The target is a lipocalin family protein from Arenibacter: MKTTIKWSLVMGCLIFANGLTIAQYKENIPLKDLLLGKWEVQGTIMGEDGNGWVVPHSHSNKECGLDHSEFNEDHTVTEVTYTSDCETKERVFEWSIEDEDTLTLSSGDRSINWHILSIEDTIMKVGLQLNPYSERRMYVSYKKMQE

The starting binder is an 85-residue minibinder: DSEEKLKEIIEEFVKFLKLMTEDFKEYLEEEFGELKELKDDPDSEEFRELLEEIKEAIIEFANFMLKLVKGFIEEIENSEDDDDD

Structure prediction before any mutation:
């Protein structure tokens, strides 16, 4: 039985992770506190190690708003996109952080793990496996949105 | 100089698309292998659920690839439009 919803999380969220393990040495702020808030999807990083040129994300309706994910204190994350009529489309997942660098997103009995490469003041980089049978990861950059 | 940088970026992007397509192909080969083991009972719930999962994965991968290409084209067009503004 497959208990993961990797494709729905990967493709619908443009979700990403992997790389070097320097999480959170600056300012001694817990990772979960850095994660909270709204994160605009910037794009996909064209490097297997999370280093490289960022292919900009094609927002669903840029005139209405930017595609983003909002991480909340109640351990929900809401993925937001916009329709042609400027209505929001939302997908809600539960999030948790394992160890120091693994972000788990789940919906029902399905889950996917994101590797947090880095979270700094305004930029978060994550990597994920498009293919659960492969160790290769794809990387994504998010930008913190202003409140 | 601009033409050489554009060519390098396009080559890098195509290489990236090939890597992602290869990953997805490997995923599909594994999933279709499981589907073949169930084809003796195509009315089973297990067979139908796996087939639907594969269909959804293909559609989502196609949509993802389209978004990626659109983002790349927009970036190239913005680079050229800097001279036109």
């Amino acid at each position: 039985m497959k208990t993961t919803i990797k494709w729905s999380l990967v493709m619908g969220c443009l979700i990403f992770a992997n790389g070097l393990t320097i999480a959170q040495y600056k300012e001694n702020i817990p990772l979960k506190d850095l994660l909270l808030g709204k994160w605009e999807v910037q794009g996909t990083i064209m490097g297997e190690d999370g280093n490289g040129w960022v292919v900009p994300h094609s927002h669903s309706n840029k005139e209405c708003g930017l595609d983003h994910s909002e991480f909340n204190e109640d351990h929900t994350v809401t993925e937001v996109t916009y329709t042609s009529d400027c209505e929001t489309k939302e997908r809600v997942f539960e999030w948790s952080i394992e160890d120091e660098d693994t972000l788990t997103l789940s919906s029902g009995d399905r889950s996917i793990n994101w590797h947090i490469l880095s979270i700094e003041d305004t930029i978060m980089k994550v990597g994920l496996q498009l293919n659960p049978y492969s160790e290769r990861r794809m990387y994504v950059s998010y930008k913190k949105m202003q409140e | 100089d601009s033409e050489e940088k554009l060519k390098e970026i396009i080559e890098e992007f195509v290489k990236f698309l090939k890597l992602m397509t290869e990953d997805f192909k490997e995923y599909l080969e594994e999933e279709f292998g499981e589907l073949k083991e169930l084809k003796d009972d195509p009315d089973s719930e297990e067979f139908r659920e796996l087939l639907e999962e594969i269909k959804e994965a293909i559609i989502e991968f196609a949509n993802f690839m389209l978004k990626l290409v659109k983002g790349f084209i927009e970036e190239i067009e913005n680079s050229e439009d800097d001279d036109d503004d």

The site combines target strands carrying Thr44, Val55, Pro56 and Met138 with loops carrying Trp7, Met46, Trp53 and the stretch from Leu130 to Arg137. Two binder helices lie against it, the first contributing Phe13, Phe16, Met20 and Tyr27, the second Phe64, Leu68 and Phe72. All structures and binding effects here are model predictions, and experiments might disagree. Each step makes replacements in the best binder so far, called the template, and is judged against it.

The first step puts tyrosine in place of Glu31, phenylalanine in place of Lys70 and methionine in place of Phe72. The original residues respectively hydrogen-bond to target Tyr133, graze Ser58 and rest on Trp53. The combination is predicted to be tolerated, and the template stands. Tyr31 makes no lasting contact and Phe70 stays peripheral, while Met72 covers target Trp53 and Val55, apparently an adequate nonpolar substitute.

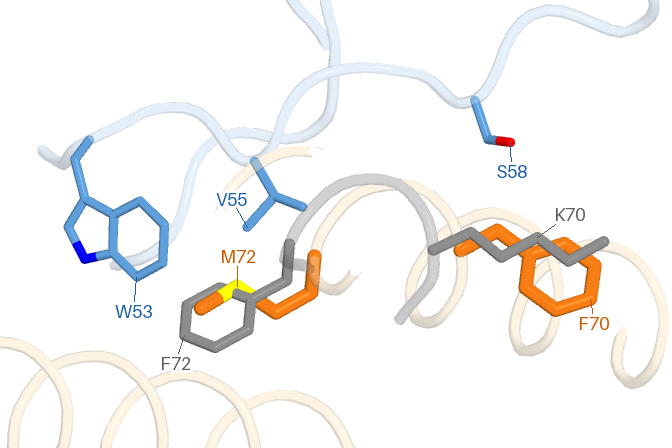
Met72 and Phe70 near target Trp53, Val55 and Ser58, with old side chains gray, new ones orange and target residues blue. These views use one predicted model apiece and draw its polar contacts as dashes; some don't hold up in repeat predictions, and the text doesn't count them.

Next come glutamate in place of Asp23, which salt-bridges target Arg136 and makes a backbone hydrogen bond with Asn131, and aspartate in place of Glu60, which brushes target Trp7. Both together are predicted to be tolerated, leaving the template unchanged. Glu23 preserves the charge and those links and adds a hydrogen bond to target Ser134; Asp60 meets target Met11.

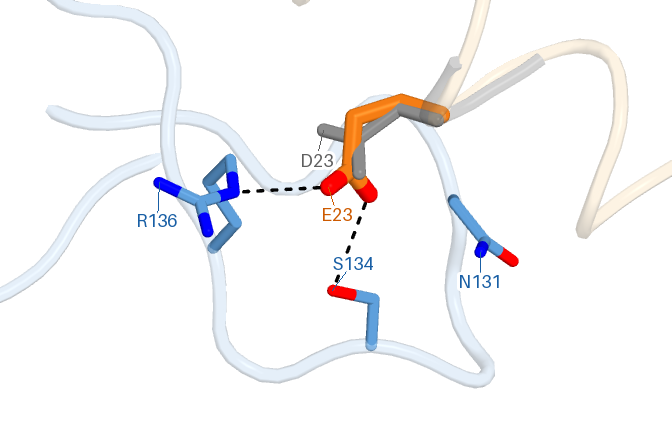
Glutamate in place of Asp23, beside target Asn131, Ser134 and Arg136.

Asparagine in place of Asp23 is then combined with tyrosine in place of Phe24 and arginine in place of Tyr27. Both original rings touch target Trp7, and Tyr27 also lies along Asn131, Pro132 and Tyr133. This set is predicted to be tolerated and is not retained. The binder shifts, losing the salt bridge and both ring contacts with Trp7. Hydrogen bonds from Asn23 to target Asn131 and from Arg27 to the target's Leu130 backbone may compensate.

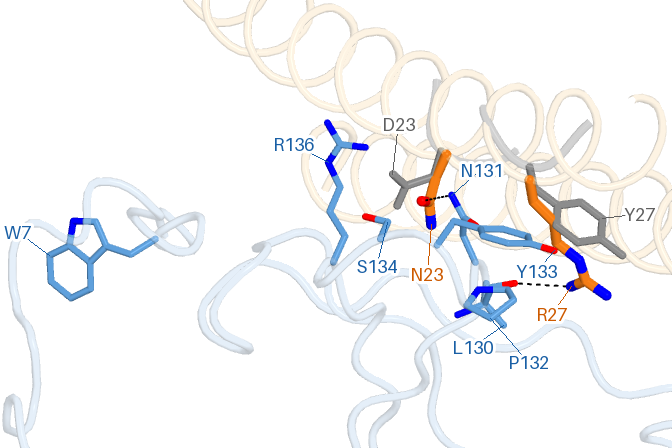
Arg27 and Asn23 among target Trp7, Leu130, Asn131 and Arg136.

Binder Leu19 lies against target Glu48 and Arg136, Ala57 against Trp7, and Phe64 against Met138. Glutamate in place of Leu19, glutamine in place of Ala57 and tyrosine in place of Phe64 are predicted to be tolerated, so the template stays. Tyr64 adds a hydrogen bond to target Thr44, perhaps offset by Glu19 sitting near the like charge of target Glu48.

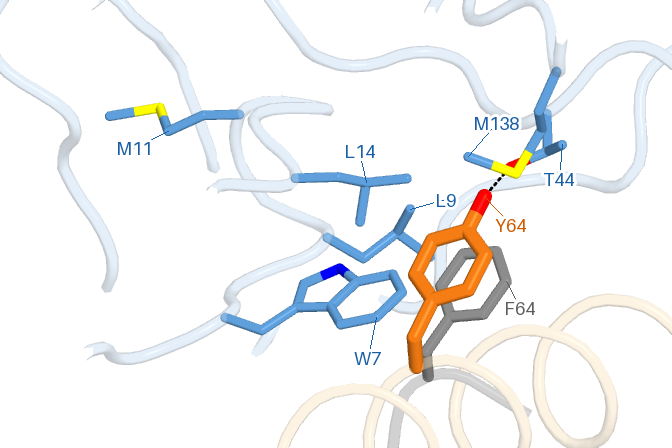
Tyrosine in place of Phe64, near target Thr44 and Met138.

Another step places lysine in place of Tyr27, glycine in place of Lys67 and phenylalanine in place of Gly71. Lys67 skims target Ser58, and Gly71 skims Val55, Pro56 and Ser58. The result is predicted to be damaging and is discarded. The binder docks differently, with Lys27 on target Tyr133 alone and Phe71 on Thr44. Lost loop coverage, added bulk or a helix loosened by glycine could each contribute.

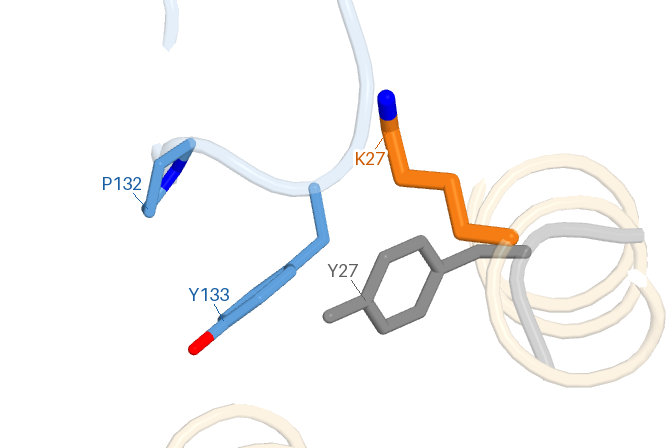
Lysine in place of Tyr27 near target Pro132 and Tyr133, with the old binder laid onto the new pose.

Leucine in place of Glu31, the partner of target Tyr133, accompanies aspartate in place of Glu49, which has no stable contact. The pair is predicted to be advantageous and enters the template. Neither new residue holds the target, so their contacts do not explain the gain. It may come from a shift that lets Glu12 pack and hydrogen-bond with target Trp53 and brings Phe72 onto Val55.

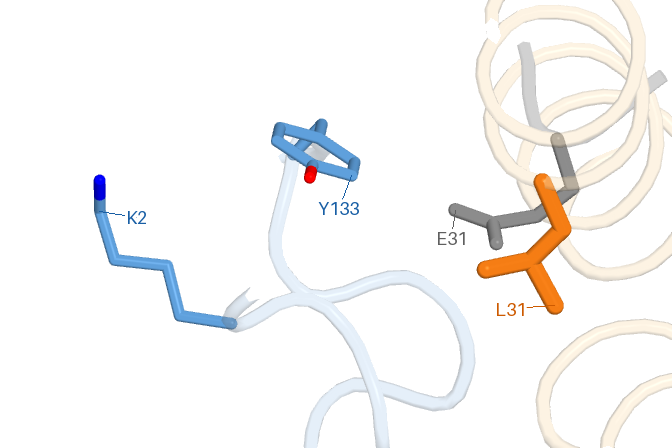
Leucine in place of Glu31, with target Lys2 and Tyr133.

Methionine in place of Glu12, now paired with target Trp53, comes with methionine in place of the noncontacting Leu38 and valine in place of Leu68, which covers target Thr44 and Val55. This step is predicted to be damaging, and the template is kept. Met12 lies on target Met46 and gives up the hydrogen bond, while the shorter Val68 hardly reaches its partners. Either loss could matter.

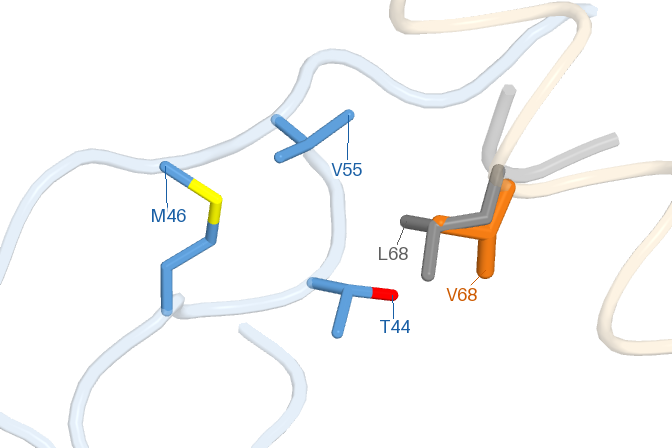
Valine in place of Leu68, facing target Thr44, Met46 and Val55.

Binder Ile9 rests on target Trp53, while Glu34 and Glu53 only brush target Tyr133 and Ile5, respectively. Arginine in place of Ile9, lysine in place of Glu34 and asparagine in place of Glu53 are predicted to be advantageous, and all are carried forward. Arg9 stays on Trp53, Lys34 hydrogen-bonds to Tyr133, and Asn53 grazes target Arg110. The new bond, or an arginine suited to an aromatic face, may help.

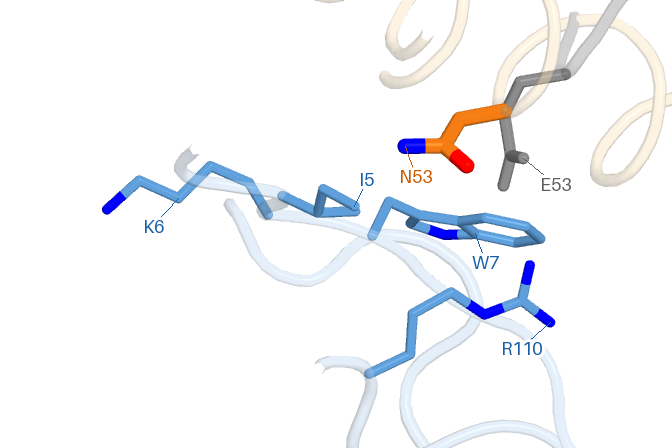
Asparagine in place of Glu53, near target Ile5, Trp7 and Arg110.

Aspartate in place of Gly71, at the edge of target Val55, Pro56 and Ser58, is tried with methionine in place of Ser79, away from the interface. The prediction is that they are tolerated; neither is kept. Asp71 meets target His57 and hydrogen-bonds to the backbone and side chain of Ser58. However, the binder shifts and Met20 leaves target Met138, possibly cancelling the benefit.

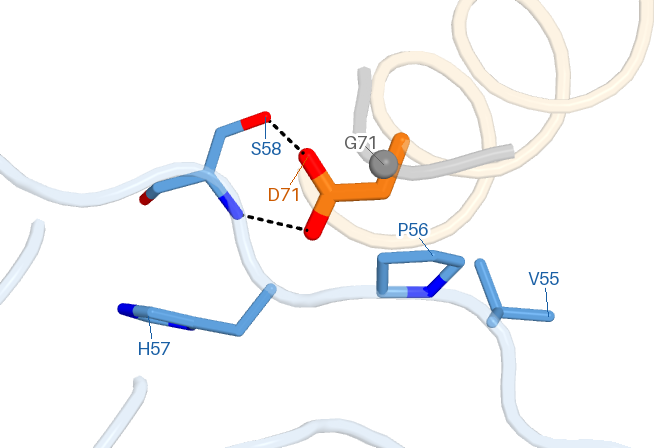
Aspartate in place of Gly71, beside target Val55, Pro56, His57 and Ser58.

Aspartate in place of Gly71 returns with phenylalanine in place of Tyr27, on the target's Asn131–Tyr133 loop, and aspartate in place of Glu60, which grazes target Arg91. These too are predicted to be tolerated, without displacing the template. Asp71 binds Ser58 as before, and Phe27 keeps the loop contacts, suggesting that the tyrosine hydroxyl is dispensable.

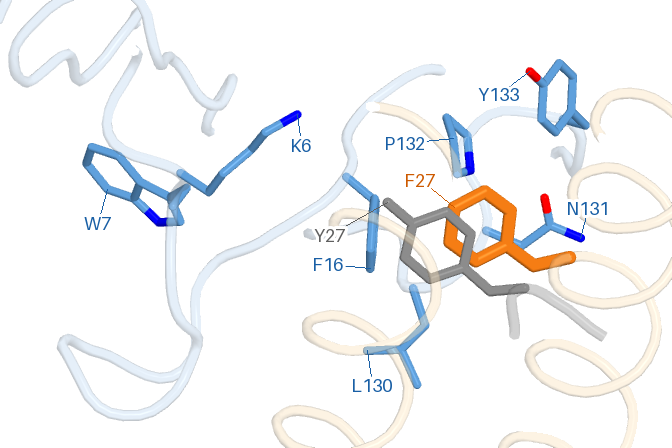
Phenylalanine in place of Tyr27, against target Asn131, Pro132 and Tyr133.

Gly71 and Glu74 both lie at the fringe of target Ser58. Aspartate in place of each is predicted to be tolerated, and the template holds. Asp74 remains marginal and Asp71 repeats its hydrogen bonds, which may do little more than repay the cost of shedding water.

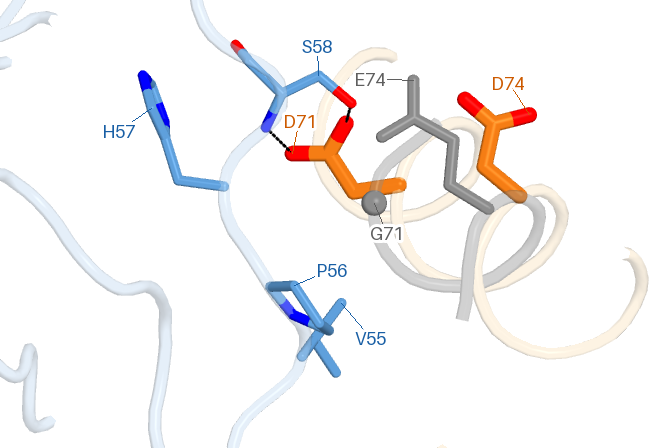
Aspartates in place of Gly71 and Glu74, near target His57 and Ser58.

Glutamine in place of the loop-covering Tyr27 is paired with methionine in place of Ala57, now without a steady contact. The pair is predicted to be damaging and is dropped. Gln27 hydrogen-bonds to the target's Leu130 backbone and Met57 reaches target Trp7, but position 27 loses Tyr133, and binder Met20 and Phe61 both leave Leu130. The thinner nonpolar packing is a plausible cause.

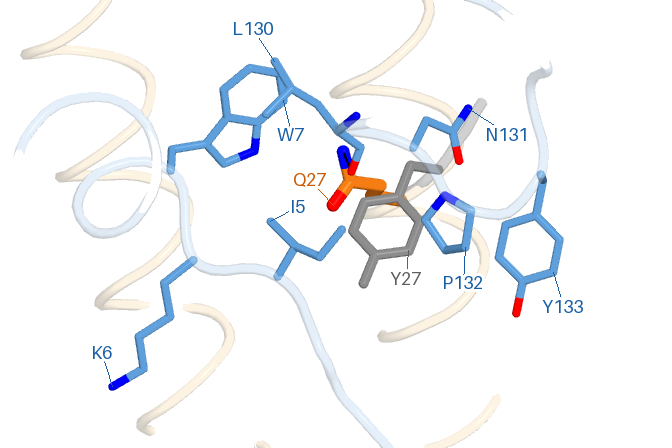
Glutamine in place of Tyr27, by target Leu130, Asn131, Pro132 and Tyr133.

Isoleucine in place of Glu30, which lies on target Tyr133, and leucine in place of Phe64, which lies on target Met138, now join aspartate in place of Gly71. The trio is predicted to be advantageous and defines a new template. Ile30 offers Tyr133 a nonpolar surface, Leu64 touches both Trp7 and Met138, and Asp71 bonds to Ser58. The binder shifts, and Lys67 hydrogen-bonds to target His57. Since Asp71 brought no predicted gain earlier, its companions or the combination probably matter.

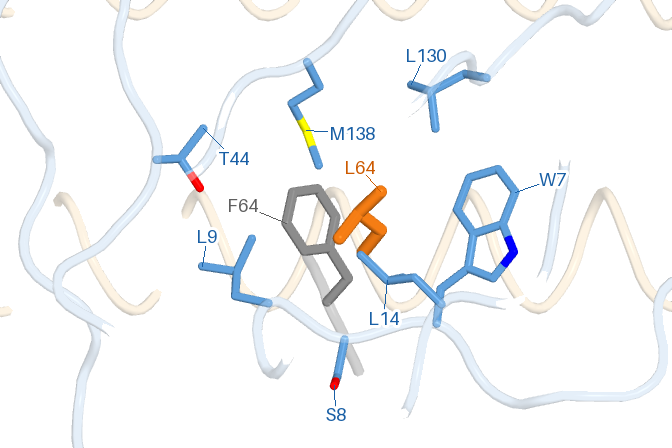
Leucine in place of Phe64, among target Trp7, Leu130 and Met138.

Phenylalanine in place of Tyr27 and aspartate in place of Glu60, now brushing target Ile5, recur with leucine in place of the noncontacting Glu77. Predicted to be tolerated, they leave the template as it is. Phe27 again covers the loop and also touches target Ile15, although Lys34 loses its bond to target Tyr133.

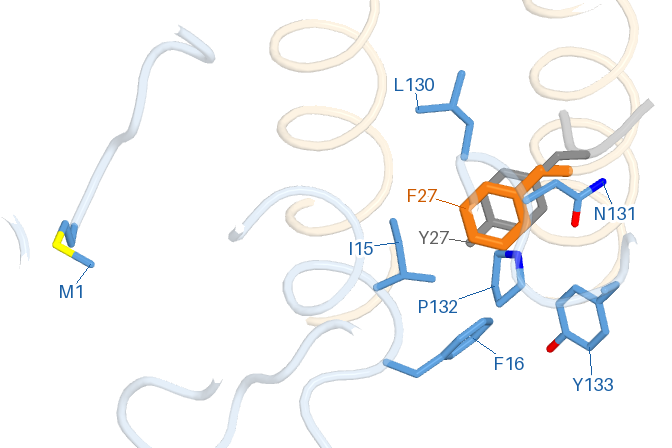
Phenylalanine in place of Tyr27, near target Ile15, Asn131, Pro132 and Tyr133.

The following step has tyrosine in place of Leu19, now only grazing target Glu48 and Arg136, alanine in place of Tyr27 and phenylalanine in place of the peripheral Glu60. It is predicted to be tolerated and is not adopted. In a shifted pose, Ala27 retains only target Asn131. The new rings may make up the loss: Tyr19 lies on target Glu48 and Arg136 and hydrogen-bonds to the Arg137 backbone, while Phe60 covers target Leu130.

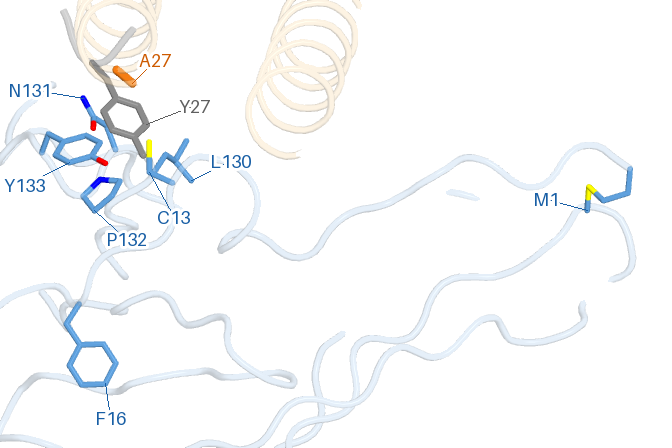
Alanine in place of Tyr27, opposite target Asn131, Pro132 and Tyr133.

Glutamine in place of Tyr27 reappears with tyrosine in place of Asp71, bonded to target Ser58, and methionine in place of Phe72, seated on target Trp53 and Val55. The set is predicted to be severely damaging and is rejected. The binder shifts, Gln27 scarcely meets the loop, and Met72 keeps only Trp53. Tyr71 trades the Ser58 bonds for packing on target Trp53, Val55 and Pro56. Disturbing both ends of the interface at once probably explains the size of the loss.

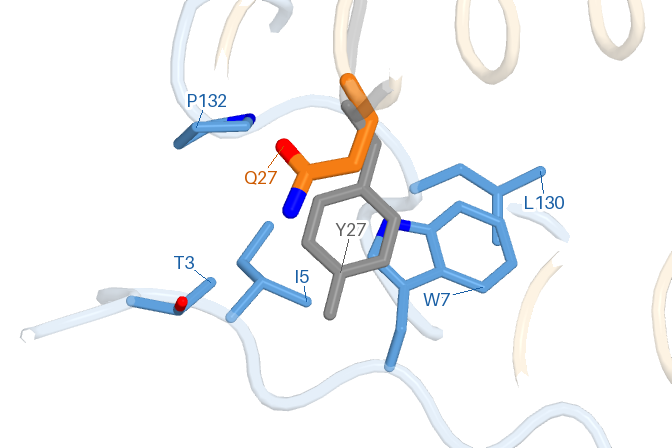
Glutamine in place of Tyr27 near target Leu130 and Pro132, with the old binder laid onto the new pose.

Binder Glu60 skims target Ile5, Phe61 rests on Leu130, and Lys67 bonds to His57. Arginine in place of Glu60, tyrosine in place of Phe61 and arginine in place of Lys67 are predicted to be tolerated, and the template persists. Tyr61 preserves the packing, while Arg67 forfeits the hydrogen bond, which therefore seems inessential.

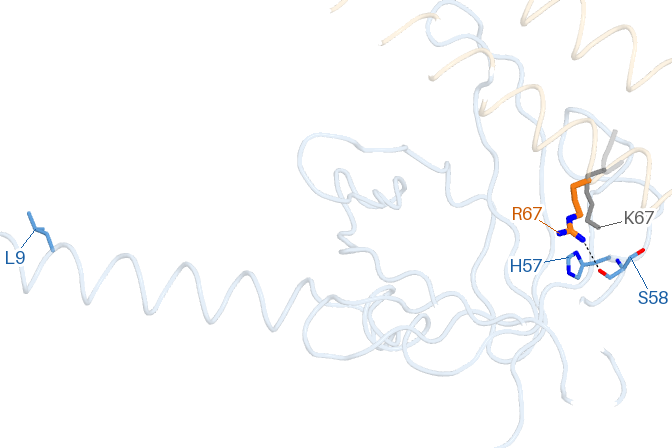
Arginine in place of Lys67, near target His57 and Ser58.

Proline in place of Tyr27, on the target loop, is combined with tyrosine in place of Asp49 and glutamate in place of Asn53, neither in steady contact. A strongly damaging effect is predicted, so none is kept. The binder shifts, Pro27 touches only target Asn131, and Lys34 loses target Tyr133. Proline lacks the backbone NH that a helix needs and may distort the first helix.

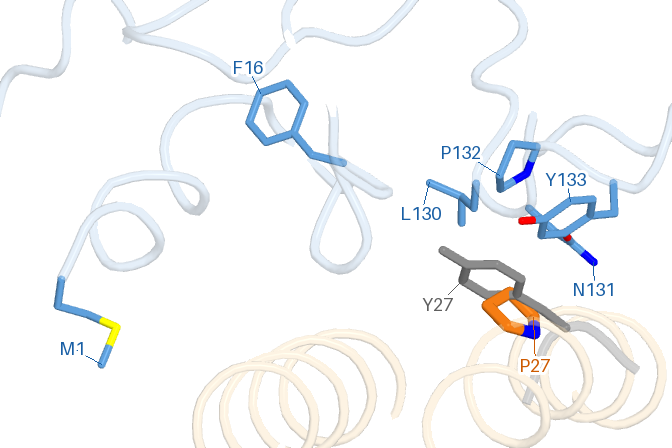
Proline in place of Tyr27, opposite target Asn131, Pro132 and Tyr133.

Lysine in place of Glu26, which grazes target Asn131, comes with aspartate in place of Glu74, now hydrogen-bonded to target Ser58. The pair is predicted to be tolerated, and the template is unaltered. Both contacts survive, suggesting that these rim positions are permissive.

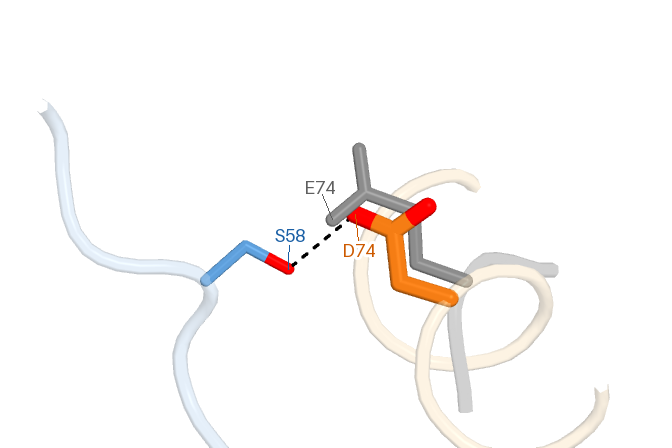
Aspartate in place of Glu74, beside target Ser58.

The best design carries Arg9, Ile30, Leu31, Lys34, Asp49, Asn53, Leu64 and Asp71. It is predicted to bind far better than the starting binder, through a confidently modelled interface: DSEEKLKERIEEFVKFLKLMTEDFKEYLEILFGKLKELKDDPDSEEFRDLLENIKEAIIEFANLMLKLVKDFIEEIENSEDDDDD

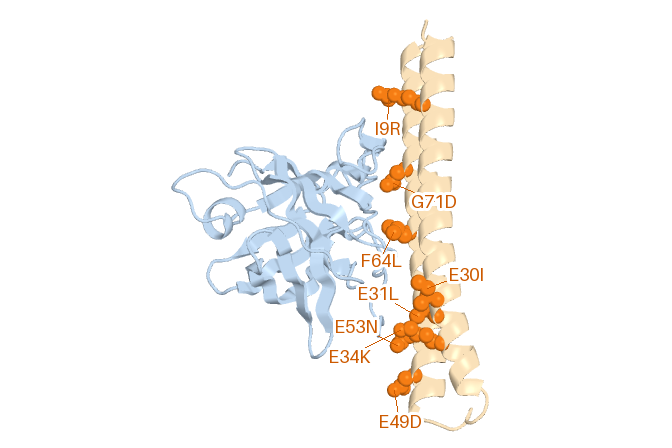
The final complex, with the target pale blue, the binder pale orange and side chains that differ from the start as orange spheres.

The predictions favor a nonpolar center, with binder Phe13, Phe16, Met20, Phe61, Leu64 and Leu68 covering target Thr44, Met46, Val55, Leu130 and Met138. At one end, target Trp53 is met by binder Arg9, Glu12 and Phe72, while Asp71 and an acid at 74 suit target Ser58. At the other, the target's Asn131–Tyr133 loop is well served by tyrosine or phenylalanine at 27, with Asp23, Ile30 and Lys34 alongside. Arginine or alanine at 27 is tolerated in designs that gain contacts elsewhere.

The predictions argue against proline, glutamine or lysine at 27, an aromatic ring at 71, and shortening Leu68 while removing Glu12. Each was tried only alongside other replacements, so these cautions apply most firmly to the combinations.